Q: The target is the tr-type G domain of elongation factor Tu from Aliarcobacter butzleri.

Target sequence: KPHVNIGTIGHVDHGKTTLTAAISAVLAVKYGGEMKDYDQIDNAPEERERGITIATSHIEYETAKRHYAHVDCPGHADYVKNMITGAAQMDGAILVIASTDGPMAQTREHILLSKQVGVPYIVVFMNKEDQLDPQDKEEMLELVEMEIRELLSTYDFPGDDTPIIAGSAFQALEEAKAGAVGPWGEKIVALMDAVDEYIPTPE

Starting nanobody, numbered sequentially like the target: QLQLVESGGGLVQAGGSMRLSCAASGSITDYIMGWHRQAPGKQRELVAAIFLSMTAYDDSVKGRFTISRDNTKNTVYLQMNSLKVEDTAVYYCARLFYIRGKPYYYWGQGTQVTVSS

Predicted structure:
């Protein structure tokens, strides 16, 4: 299978690490294979014990079409350091935005930094959909999506053509731990289908 | 055409402080700016970098050094506290650019920092 390097970007509290774990777990349930070490989701206590943020979490997984090496930087400082130094070179990025918050100042900074270091493609995951008020959910998702597309276009990414998938990394991960791809896991599958299509194979 | 001029280096005793400045001939606002250092016989290594409000530091200087900038003066600073003999090096200001995700550098001429015990 072709190999693609990707990573998660976005605000520290928007669920990048949980999404990384959810992708690995959901794809393992769907396509067979071993779930990756979930200890990466709980690395916040390890970071405090070591006194230094873990520079990157590396995880590998496959869709039906491609093999992925996925880099996740749980801390903002480690993300910035790895992007600036070129240590985490990405063929594309998954931008994680909590639907409850929408884009924040750190989100804008991560998009700008990605553009500056030459990340060529962004796919968006609108996380924490499960935390939206059901009465407002559809309206909030539409508003956040519009805000994201405008923001991407402002920084010279093709906002109108960018795949945006809404879901819940936490709920998808819990489904996968129970051995299932449920309604939330299907959102993760849809995300990875979009990544397969939108982010070209390098070389 | 871009000029980067470092200043503020010199001799300092261990435990002391020093502030380096880098004056750029053009705007730095939209660029990743960095400080690197090169000790004798060693490769040039990143010390600190700044882009917008985002900063990065080498682990050996974290907590002791602070990078900052003044966009109205097109100047980048490196505040160095609790200096150690190991910090002795030529310090270079850089503006970074990227080709295919790999960083490349426009360097200043450097300023010598010598930390004596």
């Amino acid at each position: 299978k072709p190999h693609v390097n990707i990573g998660t970007i976005g605000h520290v509290d928007h669920g990048k690490t949980t999404l990384t774990a959810a992708i690995s777990a959901v794809l393992a349930v769907k396509y067979g294979g071993e779930m990756k070490d979930y200890d990466q989701i709980d690395n916040a206590p390890e970071e405090r014990e070591r006194g230094i943020t873990i520079a990157t979490s590396h995880i590998e997984y496959e869709t039906a079409k491609r093999h992925y090496a996925h880099v996740d930087c749980p801390g903002h400082a480690d993300y910035v350091k790895n992007m600036i130094t070129g240590a985490a070179q990405m063929d594309g990025a998954i931008l994680v935005i909590a639907s409850t918050d929408g884009p924040m100042a750190q989100t804008r900074e991560h998009i700008l930094l990605s553009k500056q270091v030459g990340v060529p493609y962004i796919v968006v995951f609108m996380n924490k959909e499960d935390q939206l008020d059901p009465q407002d959910k559809e309206e909030m998702l539409e508003l956040v999506e519009m805000e994201i597309r405008e923001l991407l276009s402002t920084y010279d990414f093709p906002g109108d053509d960018t795949p945006i998938i809404a879901g819940s990394a936490f709920q998808a991960l819990e489904e996968a731990k129970a051995g299932a791809v449920g309604p939330w896991g299907e959102k993760i599958v849809a995300l990875m289908d979009a990544v397969d299509e939108y982010i070209p194979t390098p070389e | 055409q871009l000029q980067l001029v470092e200043s503020g280096g010199g001799l300092v005793q261990a435990g002391g402080s020093m502030r380096l400045s880098c004056a750029a001939s053009g705007s730095i606002t939209d660029y990743i700016m960095g400080w690197h250092r090169q000790a004798p016989g060693k490769q040039r290594e990143l010390v600190a970098a700044i882009f917008l409000s985002m900063t990065a530091y080498d682990d050996s200087v974290k907590g002791r050094f602070t990078i900052s900038r003044d966009n109205t003066k097109n100047t980048v600073y490196l505040q160095m506290n609790s200096l150690k003999v190991e910090d002795t090096a030529v310090y270079y200001c850089a503006r970074l650019f990227y080709i295919r995700g790999k960083p490349y550098y426009y360097w200043g001429q450097g300023t010598q920092v010598t930390v004596s015990s």

A: However plausible they look, all the structures and binding effects here are computed, not measured.

Q: Is the D30→Y mutant predicted to bind the target less well than the starting design?

A: No, about as well. In the binder's CDR1, D30 only grazes target Q116, whereas Y30 hydrogen-bonds to it through the backbone, which needs no particular side chain. Elsewhere, binder L46 and D58 reach target I52, while binder Y98 and P103 lose their packing against target I84 and T85. These shifts may cancel out, and the starting design remains the running best.

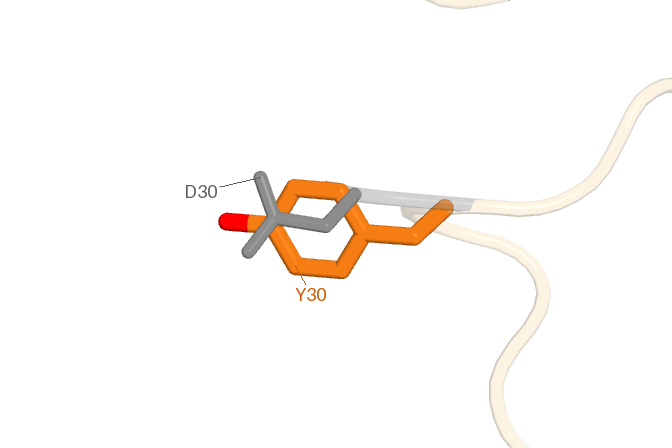
D30→Y, with the old side chain gray and the new one orange; target residues are blue in close-ups, but none is near enough to appear here. The close-ups each come from a single predicted structure, whose polar contacts are dashed; the text follows the consensus of the predictions, so the two can differ.

Q: I need a binder at least as good as the running best. Does P103→H clear that bar?

A: No, it is predicted to fall far short. In CDR3, P103 rests against target T85. Histidine hydrogen-bonds to target R50 and the backbone of I84, T85 and G86, while binder Y98 loses its packing against I84. The added bonds do not explain the drop. Perhaps proline's rigid ring holds CDR3 in a shape that matters more.

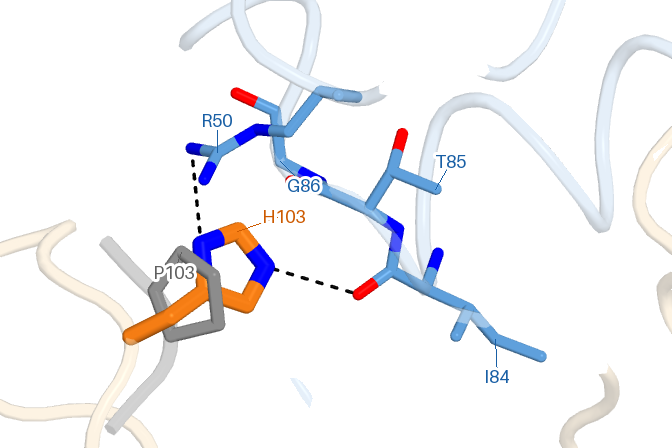
P103→H with target R50, I84, T85 and G86, the old binder laid onto the new pose.

Q: Is predicted binding lower or higher after Y98→L?

A: Much lower. Y98 in CDR3 lies against target I84 and V117 and hydrogen-bonds to the I84 backbone. Leucine touches target V117 and G118 but has no polar group to make that bond. Binder I32 also leaves I84, and binder S53 loses its bond to target E109. Hydrophobic contact alone appears insufficient at this position.

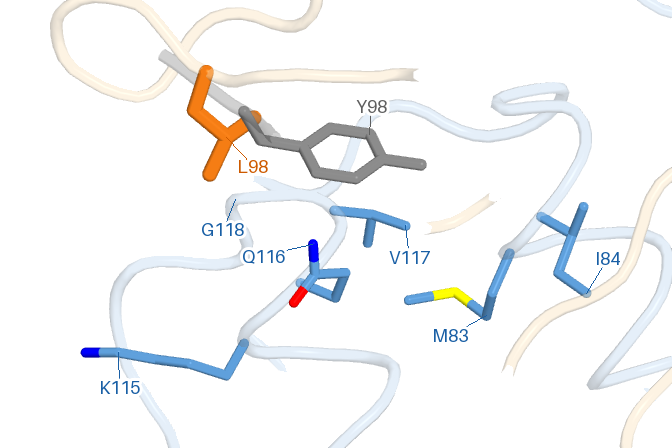
Y98→L with target M83, I84, K115, Q116, V117 and G118.

Q: Should I expect D30→L to leave binding intact, or change it?

A: Expect it to stay essentially intact. Like tyrosine, leucine turns a glancing contact with target Q116 into a backbone hydrogen bond. Binder G101 gains a backbone bond to target V117, and binder F51 loses touch with target L112. Acidic, aromatic and aliphatic residues fare alike at position 30, suggesting its side chain contributes little. The edit is not kept.

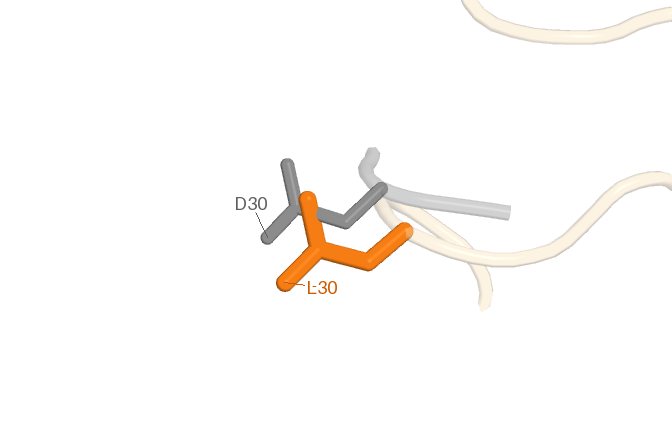
D30→L, with no target residue near enough to draw.

Q: Does F51→Y bind less well than the running best in the predictions?

A: No, just about as well. In CDR2, F51 sits against L112, L113 and Q116 on a target helix. Tyrosine keeps the latter two, and binder Q43 and E45 pick up contacts with target R50. The ring seems to do the work, with the hydroxyl tolerated but adding nothing evident, so F51 stays.

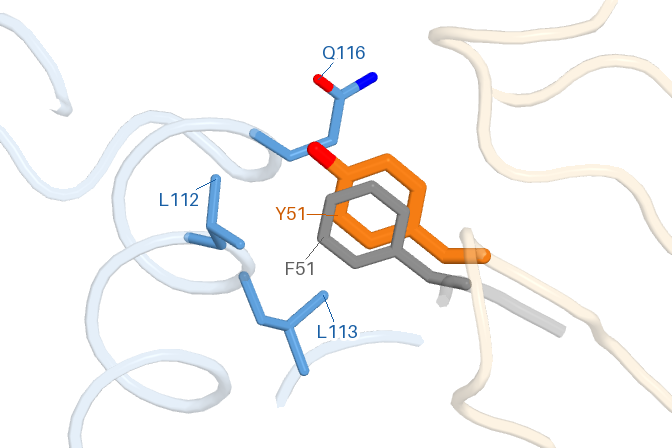
F51→Y with target L112, L113 and Q116.

Q: Does Y98→H at least match the running best?

A: Yes, and it is predicted to surpass it. Histidine preserves tyrosine's hydrogen bond to the target I84 backbone and its packing against I84 and V117. Nearby, binder G101 gains a backbone-to-backbone bond with V117. A smaller polar ring may let CDR3 settle more comfortably, though that same bond appears with D30→L without a net benefit. This mutant becomes the running best.

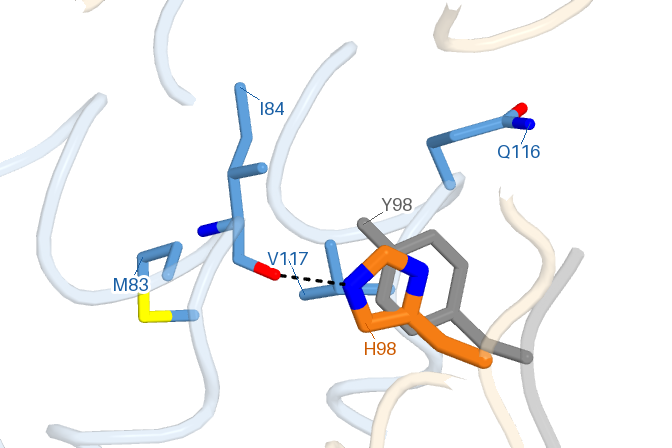
Y98→H with target M83, I84, Q116 and V117.

Q: Is computed binding lower or higher after H98→W?

A: Far lower. H98 bonds to the target I84 backbone and fits against I84 and V117, but the tryptophan mutant cannot be placed reliably, so there are no new contacts to compare. Tryptophan can also donate a hydrogen bond, so the likelier problem is the size or geometry of its double ring.

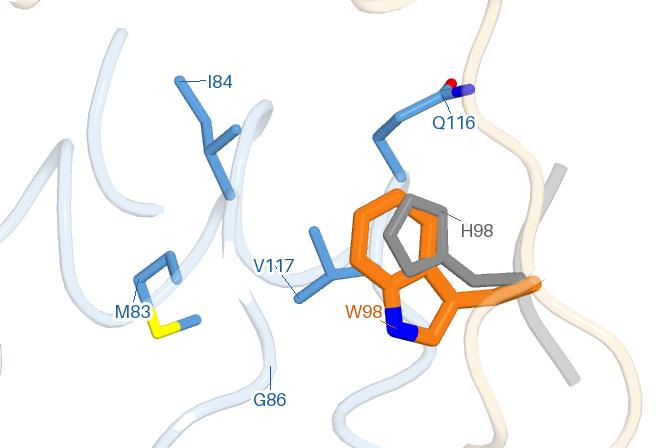
H98→W with target M83, I84, G86, Q116 and V117.

Q: Should I expect Y31→L to preserve binding, or change it?

A: Expect a change for the worse. This CDR1 residue only brushes target Q116, whether it is tyrosine or leucine, so the contacts do not explain the loss. The tyrosine might help support the shape of the binder's own loops, and it stays.

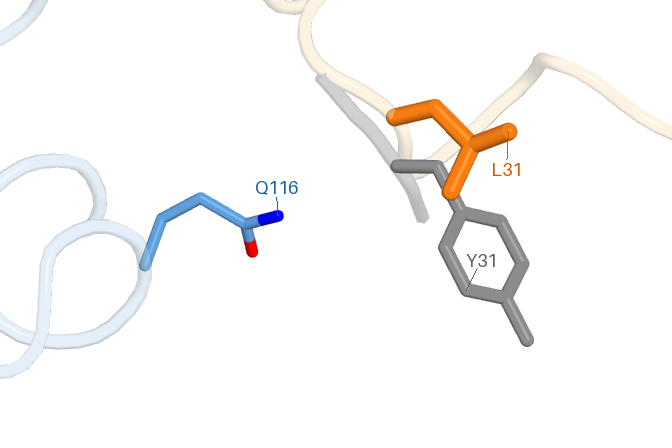
Y31→L with target Q116.

Q: Is F51→H predicted to bind less well than the running best?

A: Yes, far less well. In the running best, F51 lies against target L113 and Q116, and with histidine no trustworthy arrangement of the complex emerges. Since tyrosine is tolerated, this stretch of helix probably needs a larger, more hydrophobic ring than histidine offers.

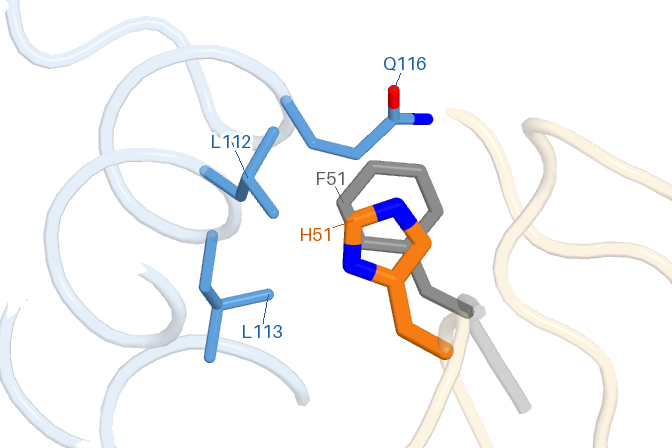
F51→H with target L112, L113 and Q116.

Q: I want nothing weaker than the running best. Does H98→M qualify?

A: No, its predicted binding falls far short. Methionine is flexible and hydrophobic, with neither histidine's flat ring nor a side-chain donor for the target I84 backbone. Its placement is too uncertain to read contacts from. Taken with leucine and tryptophan, it suggests that position 98 needs a single ring able to make that hydrogen bond.

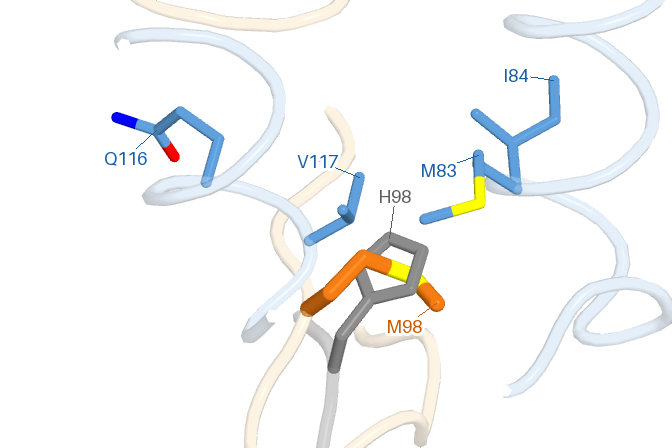
H98→M with target M83, I84, Q116 and V117.

Q: Does modelled binding go down or up after G101→T?

A: Up. In CDR3, G101 offers only a backbone-to-backbone bond with target V117. Threonine keeps it, adds a hydrogen bond to the target M90 backbone, and nestles against M90 and V119, although binder M54 loses contact with target H76. Having both a hydroxyl and a methyl group plausibly suits these target loops, where exposed backbone lies beside hydrophobic side chains. T101 joins H98 in the running best.

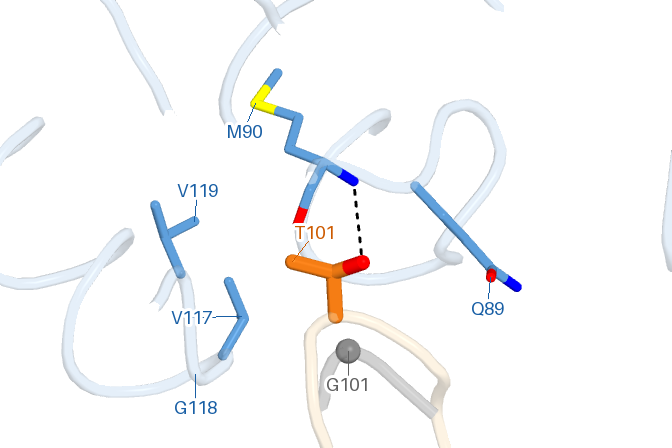
G101→T with target Q89, M90, V117, G118 and V119.

Q: Would K102→E be expected to leave binding as it is, or alter it?

A: Alter it, for the worse, in the predictions. K102 in CDR3 hardly reaches target Q89, and glutamate forms a hydrogen bond with it. However, binder T101 loses its packing against target M90, binder M54 leaves target V80, and binder Y57 loses its backbone bond to target K81. Binder R37 also comes close to target R50, another positive charge. Those costs may outweigh one new bond.

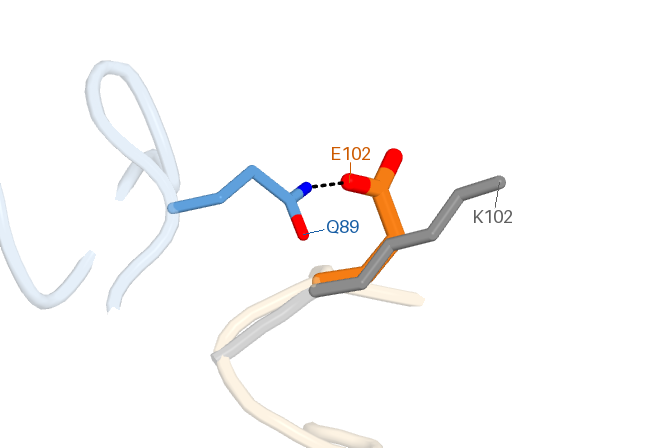
K102→E with target Q89.

Q: Does the F51→M mutant have weaker predicted binding than the running best?

A: Yes, much weaker. Methionine still touches target Q116 but trades L113 for L112. The bond from binder S53 to target E109 disappears, as does packing against target V80 and M90, and binder K62 approaches the like-charged target K81. A flexible hydrophobic chain apparently cannot replace the broad, rigid face of phenylalanine or tyrosine.

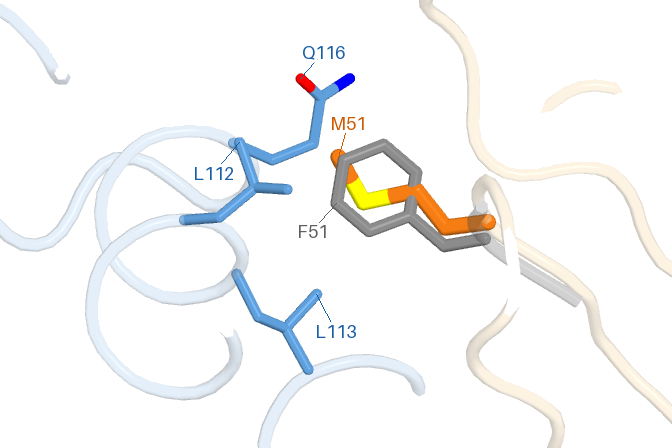
F51→M with target L112, L113 and Q116.

Q: With the running best as the bar, does Y57→E clear it?

A: No, it is predicted to fall short. This CDR2 residue bonds to target K81 through its backbone both before and after, and the new negative charge forms no salt bridge with that lysine. Binder E45 gains contacts with target R48 and R50, but binder S53 and M54 lose target E109 and V80, respectively. The tyrosine may help keep CDR2 seated.

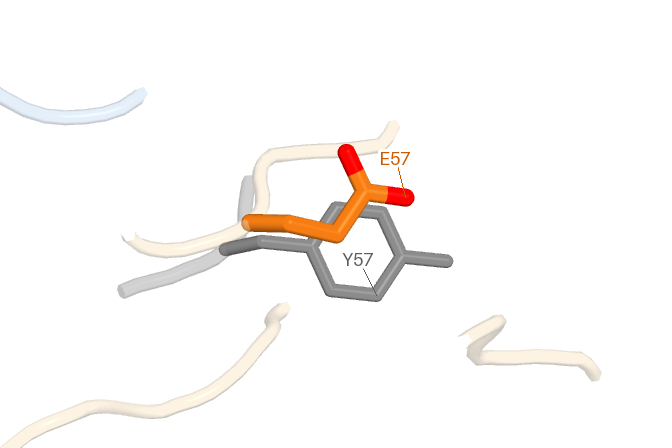
Y57→E, with no target residue close enough to show.

Q: Is binding predicted to be lower or higher after M54→T?

A: Far lower. M54 in CDR2 spans target V80, E109 and L113, bridging two helices. The shorter threonine hydrogen-bonds to target H76 and touches A77 and V80, but reaches neither E109 nor L113. CDR1 gains some contacts, yet binder I32 and F51 come away from target Q116, and binder S53 from E109. Methionine's length and hydrophobicity probably keep this region aligned.

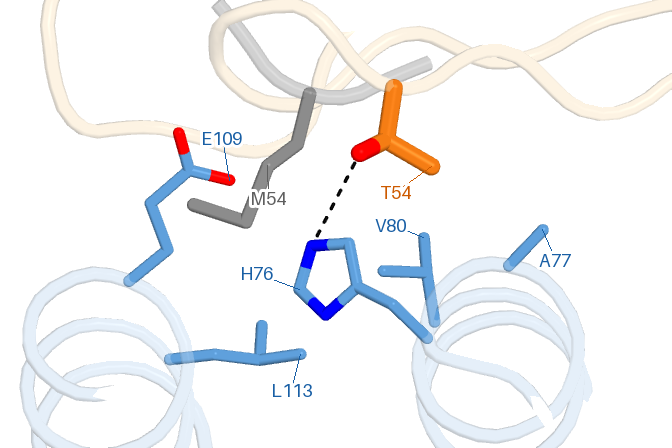
M54→T with target H76, A77, V80, E109 and L113.

Q: Should I expect L52→A to leave binding intact, or change it?

A: Expect a slight change for the better. Leucine and alanine at this CDR2 position both just skim target L112, while binder M54 regains its contact with target H76. Trimming a little-used side chain may give the loop room to settle, though the small effect warrants caution. The edit is carried forward.

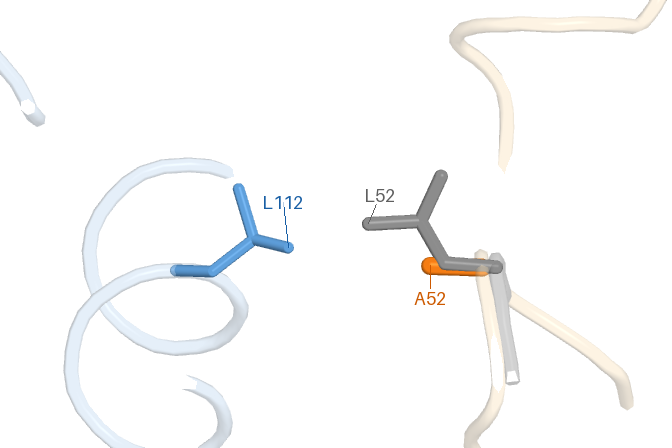
L52→A with target L112.

Q: Which design comes out best overall?

A: Y98→H + G101→T + L52→A, which is predicted to bind far better than the starting design and has a confidently modelled interface.

Its sequence is: QLQLVESGGGLVQAGGSMRLSCAASGSITDYIMGWHRQAPGKQRELVAAIFASMTAYDDSVKGRFTISRDNTKNTVYLQMNSLKVEDTAVYYCARLFHIRTKPYYYWGQGTQVTVSS

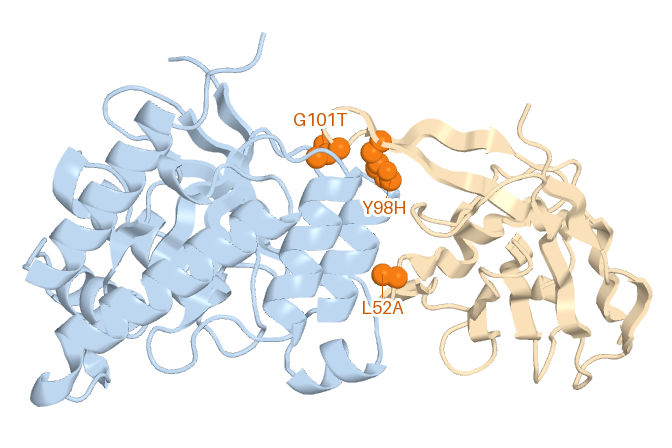
The whole final complex, with the target pale blue, the binder pale orange and the side chains that differ from the start as orange spheres.

Q: What does this target want from a binder?

A: The predictions favor a CDR3 that pairs hydrogen bonds to the target's backbone with close packing. At binder position 98, that means a single polar ring, histidine ahead of tyrosine, against target I84 and V117. Threonine at 101 reaches the target M90 backbone and V119, and proline at 103 lies against target T85 and G86.

Along the target helices, they favor phenylalanine or tyrosine at binder position 51 and the long methionine at 54, with binder S53 bonding to target E109. Binder I32 and A49 cover target I84, and binder D59 forms a salt bridge with target K81, though these three and S53 are untested by edits. Binder position 30 is permissive, and 52 can be small.

The predictions argue against ringless or oversized residues at 98, histidine or methionine at 51, threonine at 54 and histidine at 103. Glutamate at 57 or 102 and leucine at 31 cost less but are also worth avoiding, even though the side chains they replace make little direct contact with the target.